# Substitutions in a minibinder against a bacterial glutaredoxin domain-containing protein

Target, a bacterial glutaredoxin domain-containing protein: MGKIVIYGKDGWPYTQEAREALGPDAEYHDVIKDGLRLTEMLTWSGGTRKVPVIIRDGEASIGWEGGT

Starting minibinder, 93 residues: NSKKEVAKEIEKIADDVFAKAVKAGKAKKLSPGKIAILTFVLLYFGDDDDGGKYSNKDYEKALKKLEKIAKNDPDGKKALKELKKKVKKYLAQ

A model of the two together, with the target as the first chain:
């Protein structure tokens, strides 16, 4: 069973929608509050500062249903 | 120079900060000042359509916080100087 990681910011509708859809087992990090997690996100995204960034099966997707 | 063009210049500062760290193999060892710059740009310039969400005082207050973080951080101080210049220009539009 693959682990899902969500990088986002609290209060962002697309981040909230992703968390609701992917469920409580997804690991969530608020990158505004934790700069180490921001650097992790940017490494996955190639430098793009768009949230949410979702890691599933070792692959990054940027946005939720086209939204950032 | 339109407000949108200045905002793109601000995003480029953040892009350059991260790109230089990647080229140097230091993407996981960013200084506190550089991290704060990237966070600032994400929060205040990251949304497509957030015009009017923050007042000029909000931007100025956030910049003062960046100055305090970068006060003893020479790696971040140079990028912050350029960021302050562009944000001032942005707010003047």
């Amino acid at each position: 069973m693959g682990k899902i990681v969500i990088y986002g910011k609290d209060g962002w509708p697309y981040t909230q929608e992703a968390r609701e859809a992917l469920g409580p087992d997804a690991e969530y990090h608020d990158v505004i509050k934790d700069g180490l997690r921001l650097t992790e996100m940017l490494t996955w995204s190639g430098g793009t500062r768009k949230v949410p960034v979702i890691i599933r099966d070792g692959e990054a997707s940027i946005g939720w249903e086209g939204g950032t | 120079n339109s407000k949108k063009e200045v905002a793109k210049e601000i995003e480029k500062i953040a892009d350059d900060v991260f790109a230089k760290a990647v080229k140097a193999g230091k993407a996981k060892k960013l200084s506190p000042g550089k991290i704060a710059i990237l966070t600032f740009v994400l929060l205040y310039f990251g949304d497509d359509d957030d015009g009017g969400k923050y007042s000029n005082k909000d931007y100025e207050k956030a910049l003062k916080k960046l100055e305090k973080i970068a006060k003893n951080d020479p790696d971040g101080k140079k990028a912050l100087k350029e960021l302050k210049k562009k944000v001032k220009k942005y707010l003047a539009q």

The site on the target comprised a helix carrying Gly35, Leu38, Thr39, Leu42 and Thr43, and loops carrying Lys9, Trp12, Ile32 and the stretch from Gly46 to Val51. All structures and binding effects described here were inferred by computation, not observed in experiments.

In the binder's first helix, Glu11, Ala14 and Asp15 gathered around target Arg49, while Phe18 rested against target Leu42 and Gly47. Binder Leu30 and Ile35 met the target helix. Further along the binder's second helix, Thr39, Leu42 and Leu43 covered target Ile32. In the following loop, Asp47 touched target Trp12 and Asp48 formed a salt bridge with target Lys50.

Each candidate was built from, and compared with, the best design so far, called the template.

## Candidate 1: A27N and I35W

The affinity of the A27N/I35W variant was estimated to be far lower than the template's. Binder Ala27, in a loop, had grazed target Thr39 and Thr43, and Ile35 had sat against target Gly35 and Thr39. The variant could not be placed reliably on the target. A glycine lets a partner come close to the backbone, so tryptophan may have been too bulky there, though its effect was not separated from that of A27N.

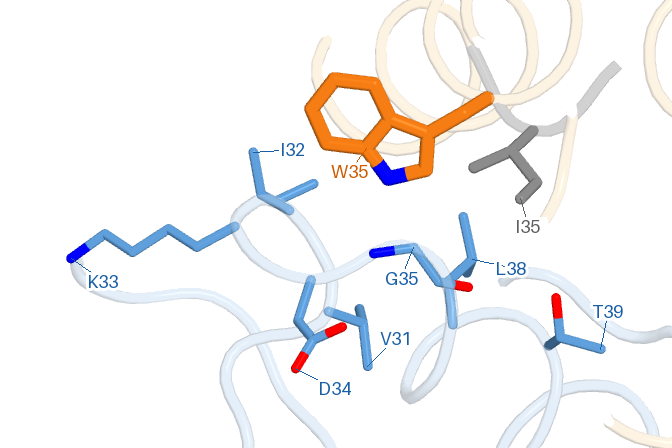
I35W near target Ile32, Gly35 and Thr39, with the old side chain in gray, the new one in orange and target residues in blue. In every panel, a dashed line is a polar contact in that particular model; the description keeps to bonds found in a majority of the models.

## Candidate 2: I35H and L42G

Per the model, binding after I35H and L42G moved sharply downward, and no dependable complex emerged. Both positions lay in the second helix, where binder Leu42 had bridged target Ile32 and Arg49. Glycine removed that side chain and tends to destabilize helices, while histidine put a polar ring in place of hydrophobic Ile35. Either could have caused the loss.

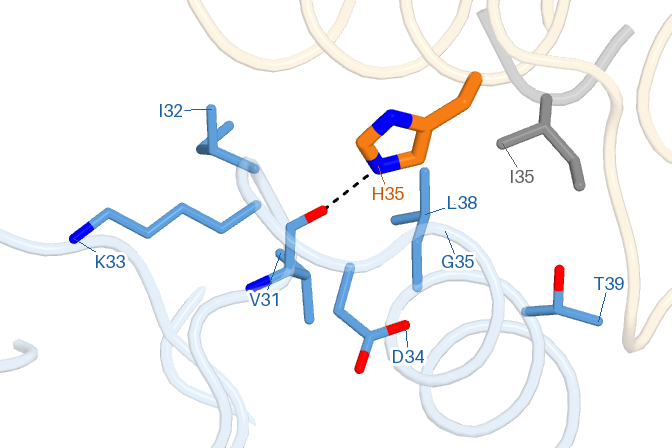
I35H beside target Gly35, Leu38 and Thr39.

## Candidate 3: L38V and K53D

With L38V and K53D in place, the binder was predicted to underperform the template by a wide margin, and its position on the target became uncertain. Binder Leu38, in the second helix, had only brushed target Leu38, Leu42 and Arg49, and loop residue Lys53 had no consistent partner. Such sparse contacts did not explain the result. Valine's weaker helix preference or the charge reversal may have contributed.

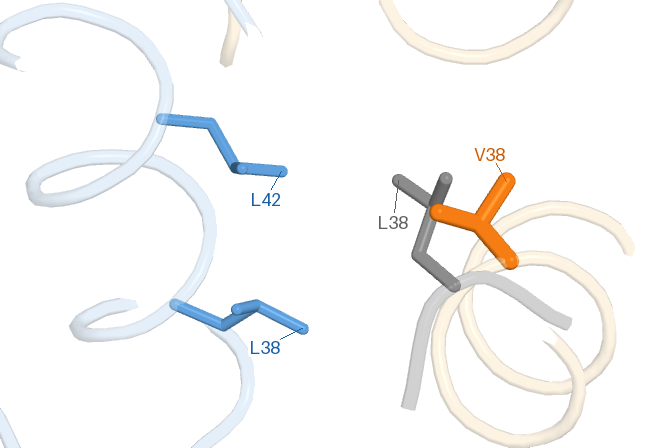
L38V, overlaid on the template's pose, with target Leu38 and Leu42.

## Candidate 4: F18Y

Modeling suggested that F18Y greatly loosened binding relative to the template, which was still the starting design. Binder Phe18 had lain against target Leu42 and Gly47, but the tyrosine variant gave no trustworthy arrangement. A hydroxyl is costly to bury without a hydrogen-bond partner, and in this sequence it may not have found one.

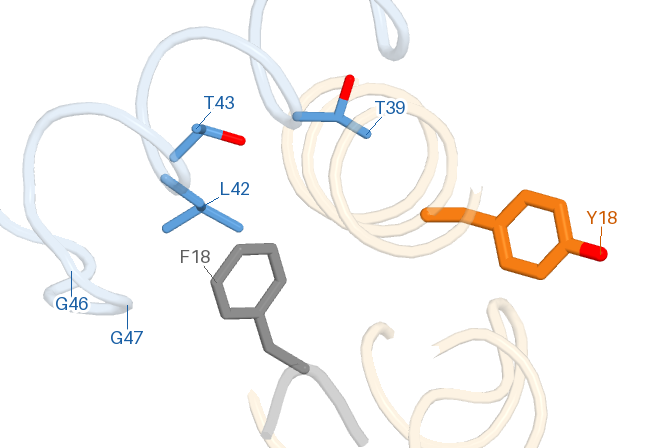
F18Y, overlaid on the template's pose, near target Leu42, Thr43 and Gly47.

## Candidate 5: F18S and L43E

The F18S/L43E variant's engagement with the target was predicted to intensify. Binder Ser18 kept contact with target Leu42, reached target Arg49 and hydrogen-bonded to the backbone of target Gly47. Binder Glu43 lay against target Ile32 as leucine had, presumably through its methylene groups.

Binder Val22, Lys28 and Leu38 gained contacts with target Gly46, Thr43 and Leu38, respectively. Binder Leu42 left target Arg49, and the salt bridge from Asp48 to target Lys50 disappeared. The interface seemed to have resettled, and neither substitution could be credited alone. Both entered the template.

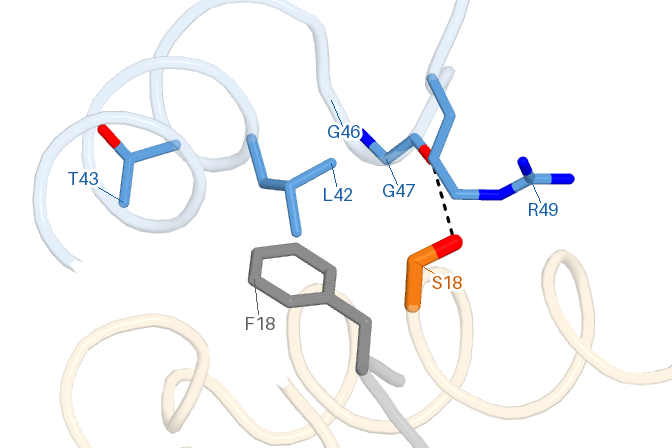
F18S among target Leu42, Gly47 and Arg49.

## Candidate 6: D47F and E82K

When D47F and E82K were applied, computed binding went up. Binder Asp47 had touched only target Trp12, whereas Phe47 settled against target Lys9, Trp12 and Val51. An indole, a valine and the aliphatic stem of a lysine make suitable surroundings for a phenyl ring. Binder position 82, in the fourth helix, had no lasting target contact before or after, so Phe47 was the likelier contributor, although it was not isolated here.

Binder Leu42 regained target Arg49 but lost a backbone hydrogen bond to target Lys9. Binder Leu38 eased away from target Leu38, and binder Lys53 came near the like-charged target Lys9. Both substitutions were carried forward.

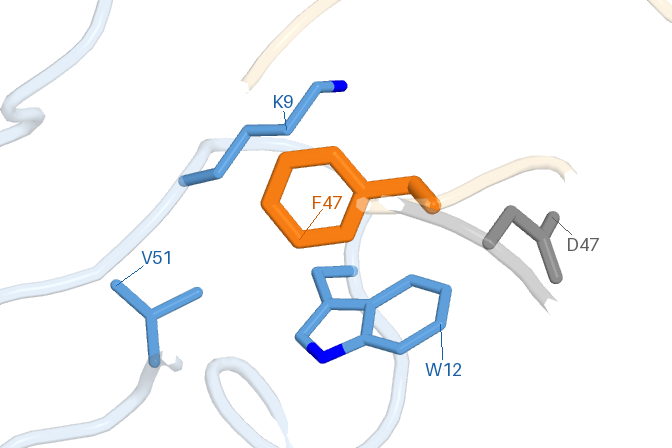
D47F with target Lys9, Trp12 and Val51.

## Candidate 7: D15E and A27K

The D15E/A27K variant's affinity was estimated to be lower than the template's. Binder Asp15 had formed a salt bridge with target Arg49, which Glu15 hardly contacted despite its identical charge. Binder Lys27 lost alanine's light touch on the target helix. Binder Ser18 also lost target Leu42 and its hydrogen bond to target Gly47, and Lys28 left target Thr43. The salt bridge may have depended on aspartate's shorter reach, but A27K could have shared the blame.

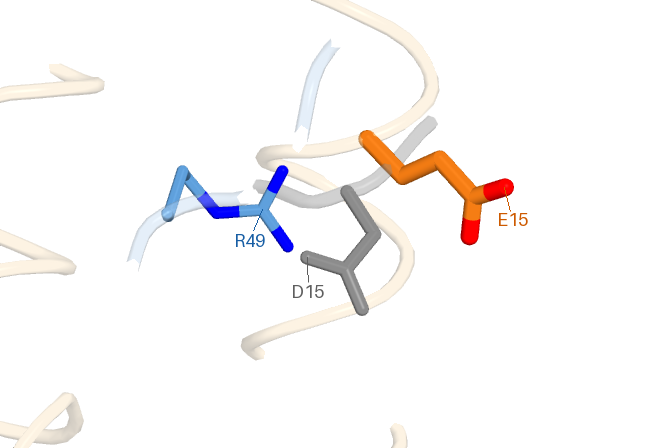
D15E beside target Arg49.

## Candidate 8: A14E

Per the model, binding after A14E moved steeply downward. Binder Ala14 had rested against target Arg49, and Glu14 kept that contact while adding a salt bridge. However, binder Ser18 and Lys28 lost the same interactions as in the previous candidate. The larger side chain may have displaced the first helix, at a cost that the new charge pair could not repay.

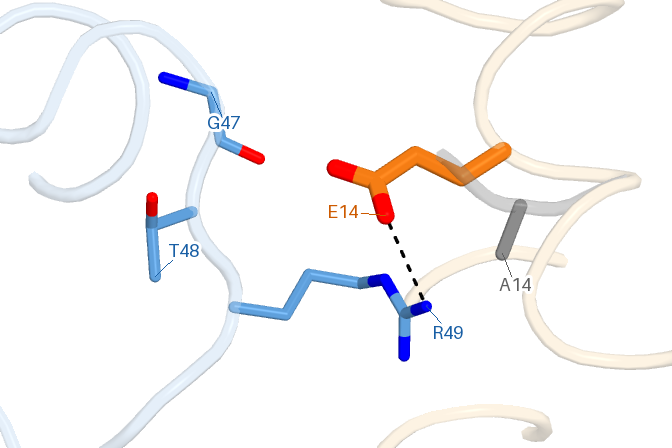
A14E near target Gly47, Thr48 and Arg49.

## Candidate 9: S18F

With S18F in place, the binder was predicted to roughly match the template. The restored phenylalanine touched target Leu42 and Gly47 but lacked serine's hydrogen bond. Binder Val22 lost target Leu42 and Gly46, and Lys28 lost target Thr43. A large ring and a small polar residue that let its neighbors approach seemed about equally useful, which cautioned against crediting the earlier gain to F18S alone. The template kept Ser18.

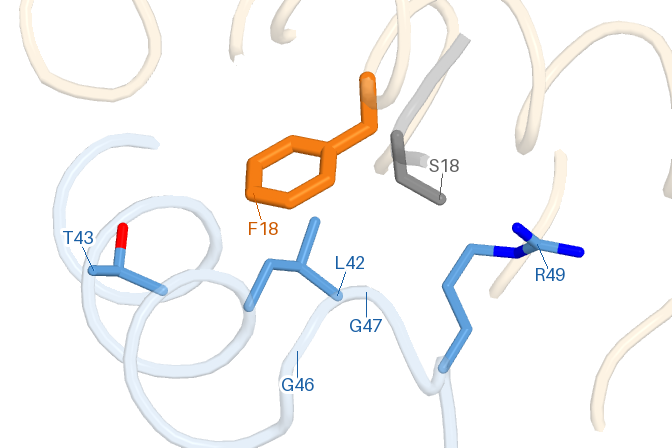
S18F with target Leu42, Thr43, Gly46 and Gly47.

## Candidate 10: E43L and F47D

The modeled complex suggested that E43L and F47D, both returns to starting residues, loosened binding. Binder position 43 touched target Ile32 either way, but Asp47 retained only target Trp12, giving up Lys9 and Val51. Binder Leu42 recovered its backbone hydrogen bond to target Lys9, and binder Lys53 no longer sat near that lysine. These changes apparently did not offset the missing ring, although E43L may also have mattered.

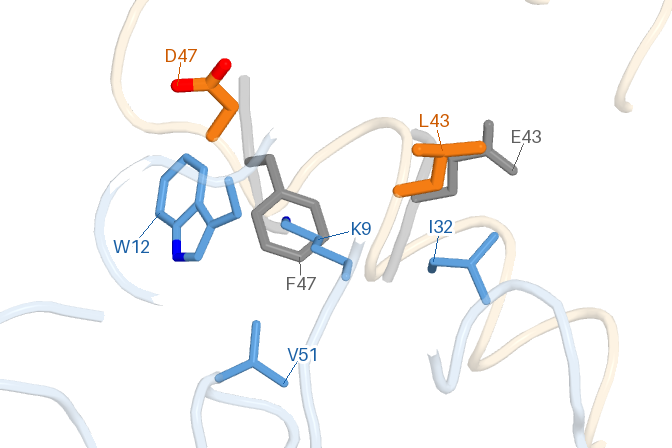
F47D and E43L with target Lys9, Trp12, Ile32 and Val51.

## Candidate 11: L42Q

The L42Q variant's engagement with the target was expected to fade. Binder Gln42 preserved leucine's contacts with target Ile32 and Arg49 and added a hydrogen bond to the arginine. Binder Glu43 gained a salt bridge to target Lys9, and binder Leu38 met target Leu38. The contacts therefore did not account for the decline. One possible cause was the cost of stripping water from an amide beside an isoleucine.

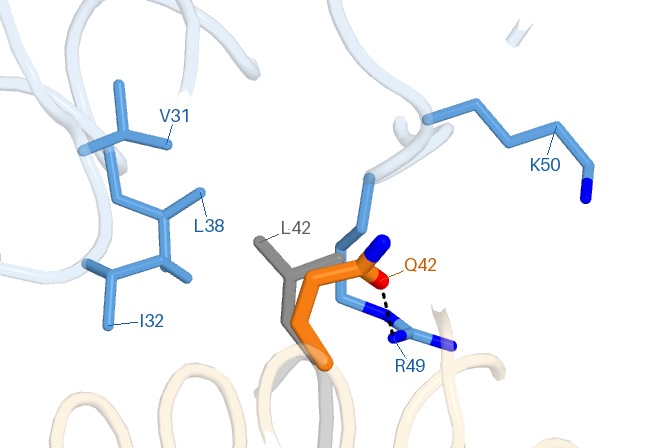
L42Q near target Val31, Ile32 and Arg49.

## Candidate 12: L30M

When L30M was applied, predicted binding stayed essentially flat. In this template, binder loop residue Leu30 only skimmed target Thr39 and Leu42, and methionine made firmer contact with that threonine. The position seemed to accept either hydrophobic side chain, and Leu30 was retained.

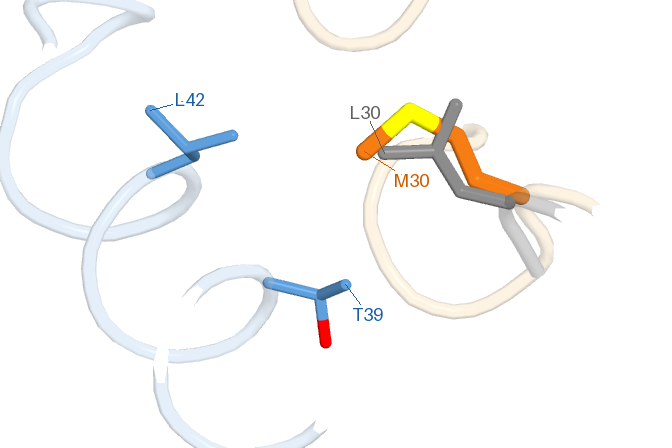
L30M beside target Thr39 and Leu42.

## Candidate 13: L42F

The L42F variant's affinity was estimated to be close to the template's. Binder Phe42 kept target Ile32 and Arg49 and extended to target Val31, Lys50 and Val51. Meanwhile, binder Ser18 gained a hydrogen bond to target Arg49 and lost contact with target Leu42. The ring apparently fitted, but its broader footprint brought no net benefit, so leucine stayed.

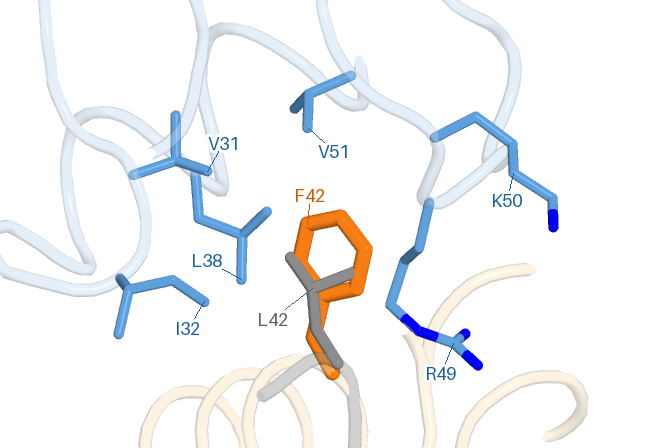
L42F among target Val31, Ile32, Arg49, Lys50 and Val51.

## Candidate 14: V41A

Per the model, binding after V41A moved neither up nor down to any clear degree. Both side chains at this second-helix position made only glancing contact with target Arg49, although binder Leu42 lost its contact with that arginine in the variant. Val41 appeared to contribute little to the interface. The template was unchanged.

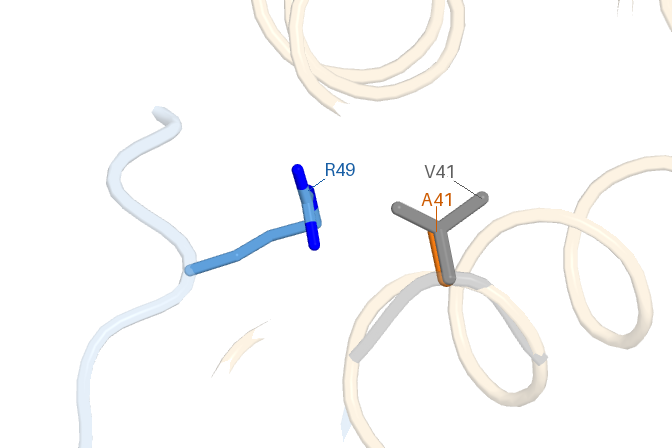
V41A near target Arg49.

## Candidate 15: F47Y

With F47Y in place, the binder was predicted to underperform the template. Binder Tyr47 still met target Lys9 and Trp12 but no longer reached Val51. Binder Leu42 exchanged its contact with target Arg49 for a backbone hydrogen bond to target Lys9, from which binder Lys53 moved away. Binder Ser18 and Leu38 picked up target Arg49 and Leu38, respectively. The hydroxyl may have kept the ring from seating against the valine, consistent with a preference for a nonpolar ring here.

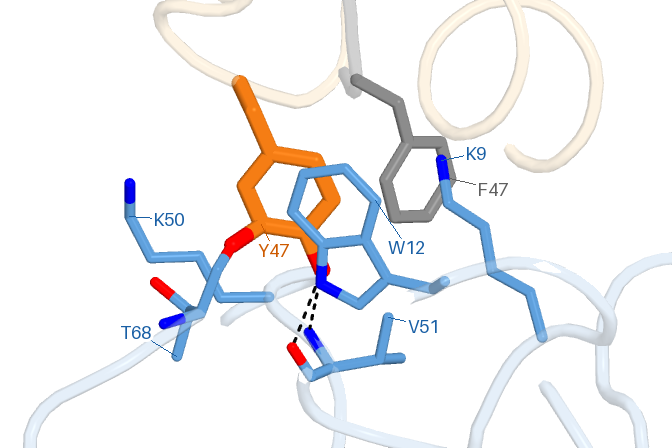
F47Y with target Lys9, Trp12, Val51 and Thr68.

## Candidate 16: S18Y

The modeled complex suggested that S18Y greatly tightened binding. Binder Tyr18 lay against target Leu42 and Gly47 and hydrogen-bonded to the backbone of that leucine, where serine had bonded to the glycine. Binder Val22 and Lys28 lost the same contacts as with S18F. Since phenylalanine had only matched serine in this template, the hydroxyl's hydrogen bond was the likely source of the gain. Tyr18 joined the template.

The same residue had been strongly disfavored in the starting design, which lacked L43E, D47F and E82K. One or more of those substitutions may have seated the binder so that tyrosine could reach its partner.

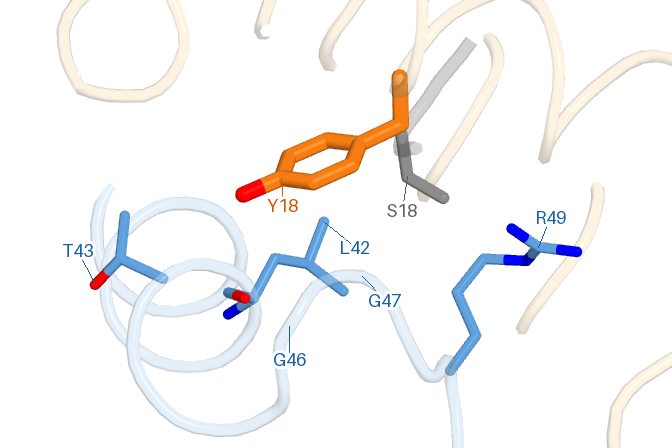
S18Y among target Leu42, Thr43, Gly47 and Arg49.

## Candidate 17: T39W and L42W

The T39W/L42W variant's engagement with the target was predicted to fade severely, and no credible docked arrangement was found. Binder Thr39 and Leu42, about a helical turn apart, had both touched target Ile32. Two tryptophans probably overcrowded this patch, though the share of each remained unknown.

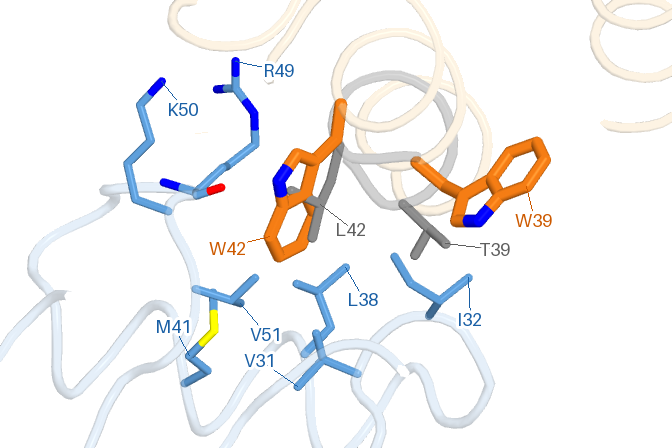
L42W and T39W near target Ile32, Leu38, Met41 and Arg49.

## Candidate 18: A14E and L38F

When A14E and L38F were applied, computed binding went far down, leaving the binder's placement unresolved. In this template, binder Ala14 lightly touched target Arg49, and binder Leu38 grazed target Leu38, Leu42 and Arg49. A14E alone had already caused a large predicted loss and may have sufficed again, so little could be concluded about Phe38. Light contact did not necessarily mean room for a larger residue.

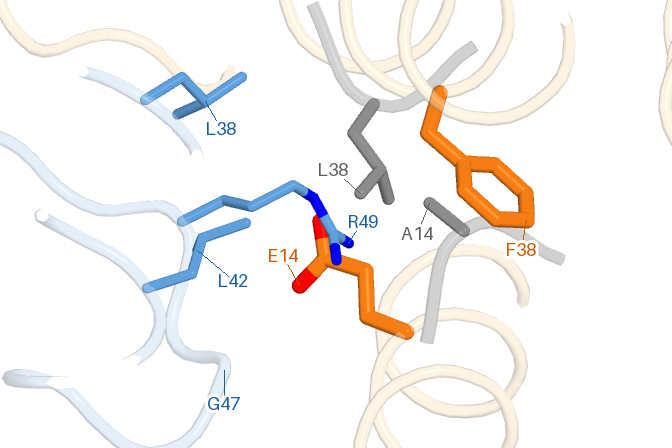
A14E and L38F, overlaid on the template's pose, with target Leu38, Leu42, Gly47 and Arg49.

## Candidate 19: L42Y

The L42Y variant's affinity was estimated to be far below the template's. Binder Leu42 had lain against target Ile32 and Arg49, while the variant's complex was too uncertain to interpret. Phenylalanine had been tolerated here and glutamine disfavored, suggesting that the site resisted polar groups. Those candidates preceded Tyr18, however, so the newer template might also have left less room for a ring.

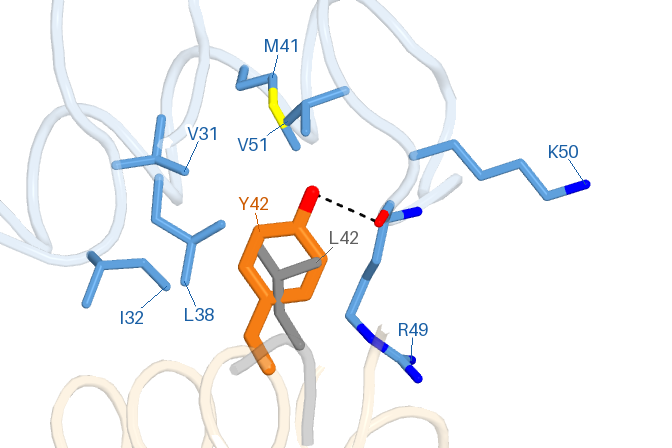
L42Y among target Val31, Ile32, Met41, Arg49 and Val51.

## The resulting design

The best design was candidate 16, which carried F18Y, L43E, D47F and E82K relative to the start. It was predicted to bind far better than the starting design, and its interface was modeled with confidence.

Final sequence: NSKKEVAKEIEKIADDVYAKAVKAGKAKKLSPGKIAILTFVLEYFGFDDDGGKYSNKDYEKALKKLEKIAKNDPDGKKALKKLKKKVKKYLAQ

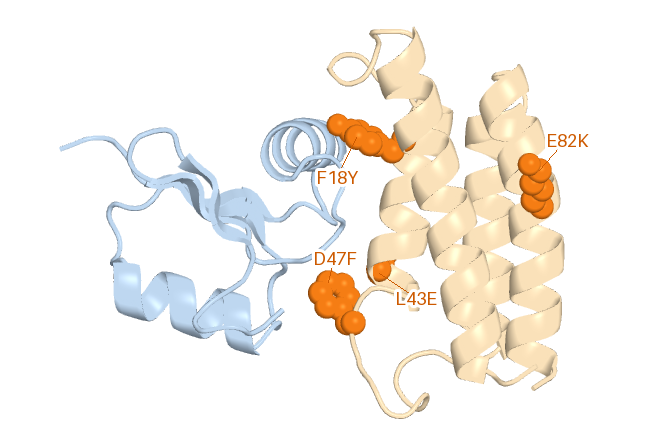
The whole final complex, with the target in pale blue, the binder in pale orange and side chains that differ from the start as orange spheres.

## What the predictions favored

The predictions favored two aromatic anchors with different chemistry. At binder position 18, tyrosine covered target Leu42 and Gly47 and hydrogen-bonded to the backbone, but it helped only in the background containing Glu43, Phe47 and Lys82. At position 47, phenylalanine suited target Lys9, Trp12 and Val51 better than tyrosine did, and probably better than aspartate.

Target Arg49 was held in the final model by salt bridges from binder Glu11 and Asp15, with a small alanine preferred to glutamate at position 14. Target Ile32 was covered by binder Thr39, Leu42 and Glu43. Position 42 favored a nonpolar side chain, either leucine or, in the template where it was tried, phenylalanine. Binder Ile35 and Leu30 met the target helix at Gly35 and Thr39, and conservative substitutions at binder positions 30 and 41 made little difference.

The predictions argued against glutamate at binder position 14, glutamine or tyrosine at 42, and tyrosine at 47. Paired substitutions also cast doubt on lengthening Asp15, placing rings at 35, replacing Ala27 or Leu38, and crowding 39 and 42 with tryptophan. An added salt bridge or hydrogen bond did not by itself improve predicted binding, and its value appeared to depend on how well the surrounding interface accommodated the new side chain.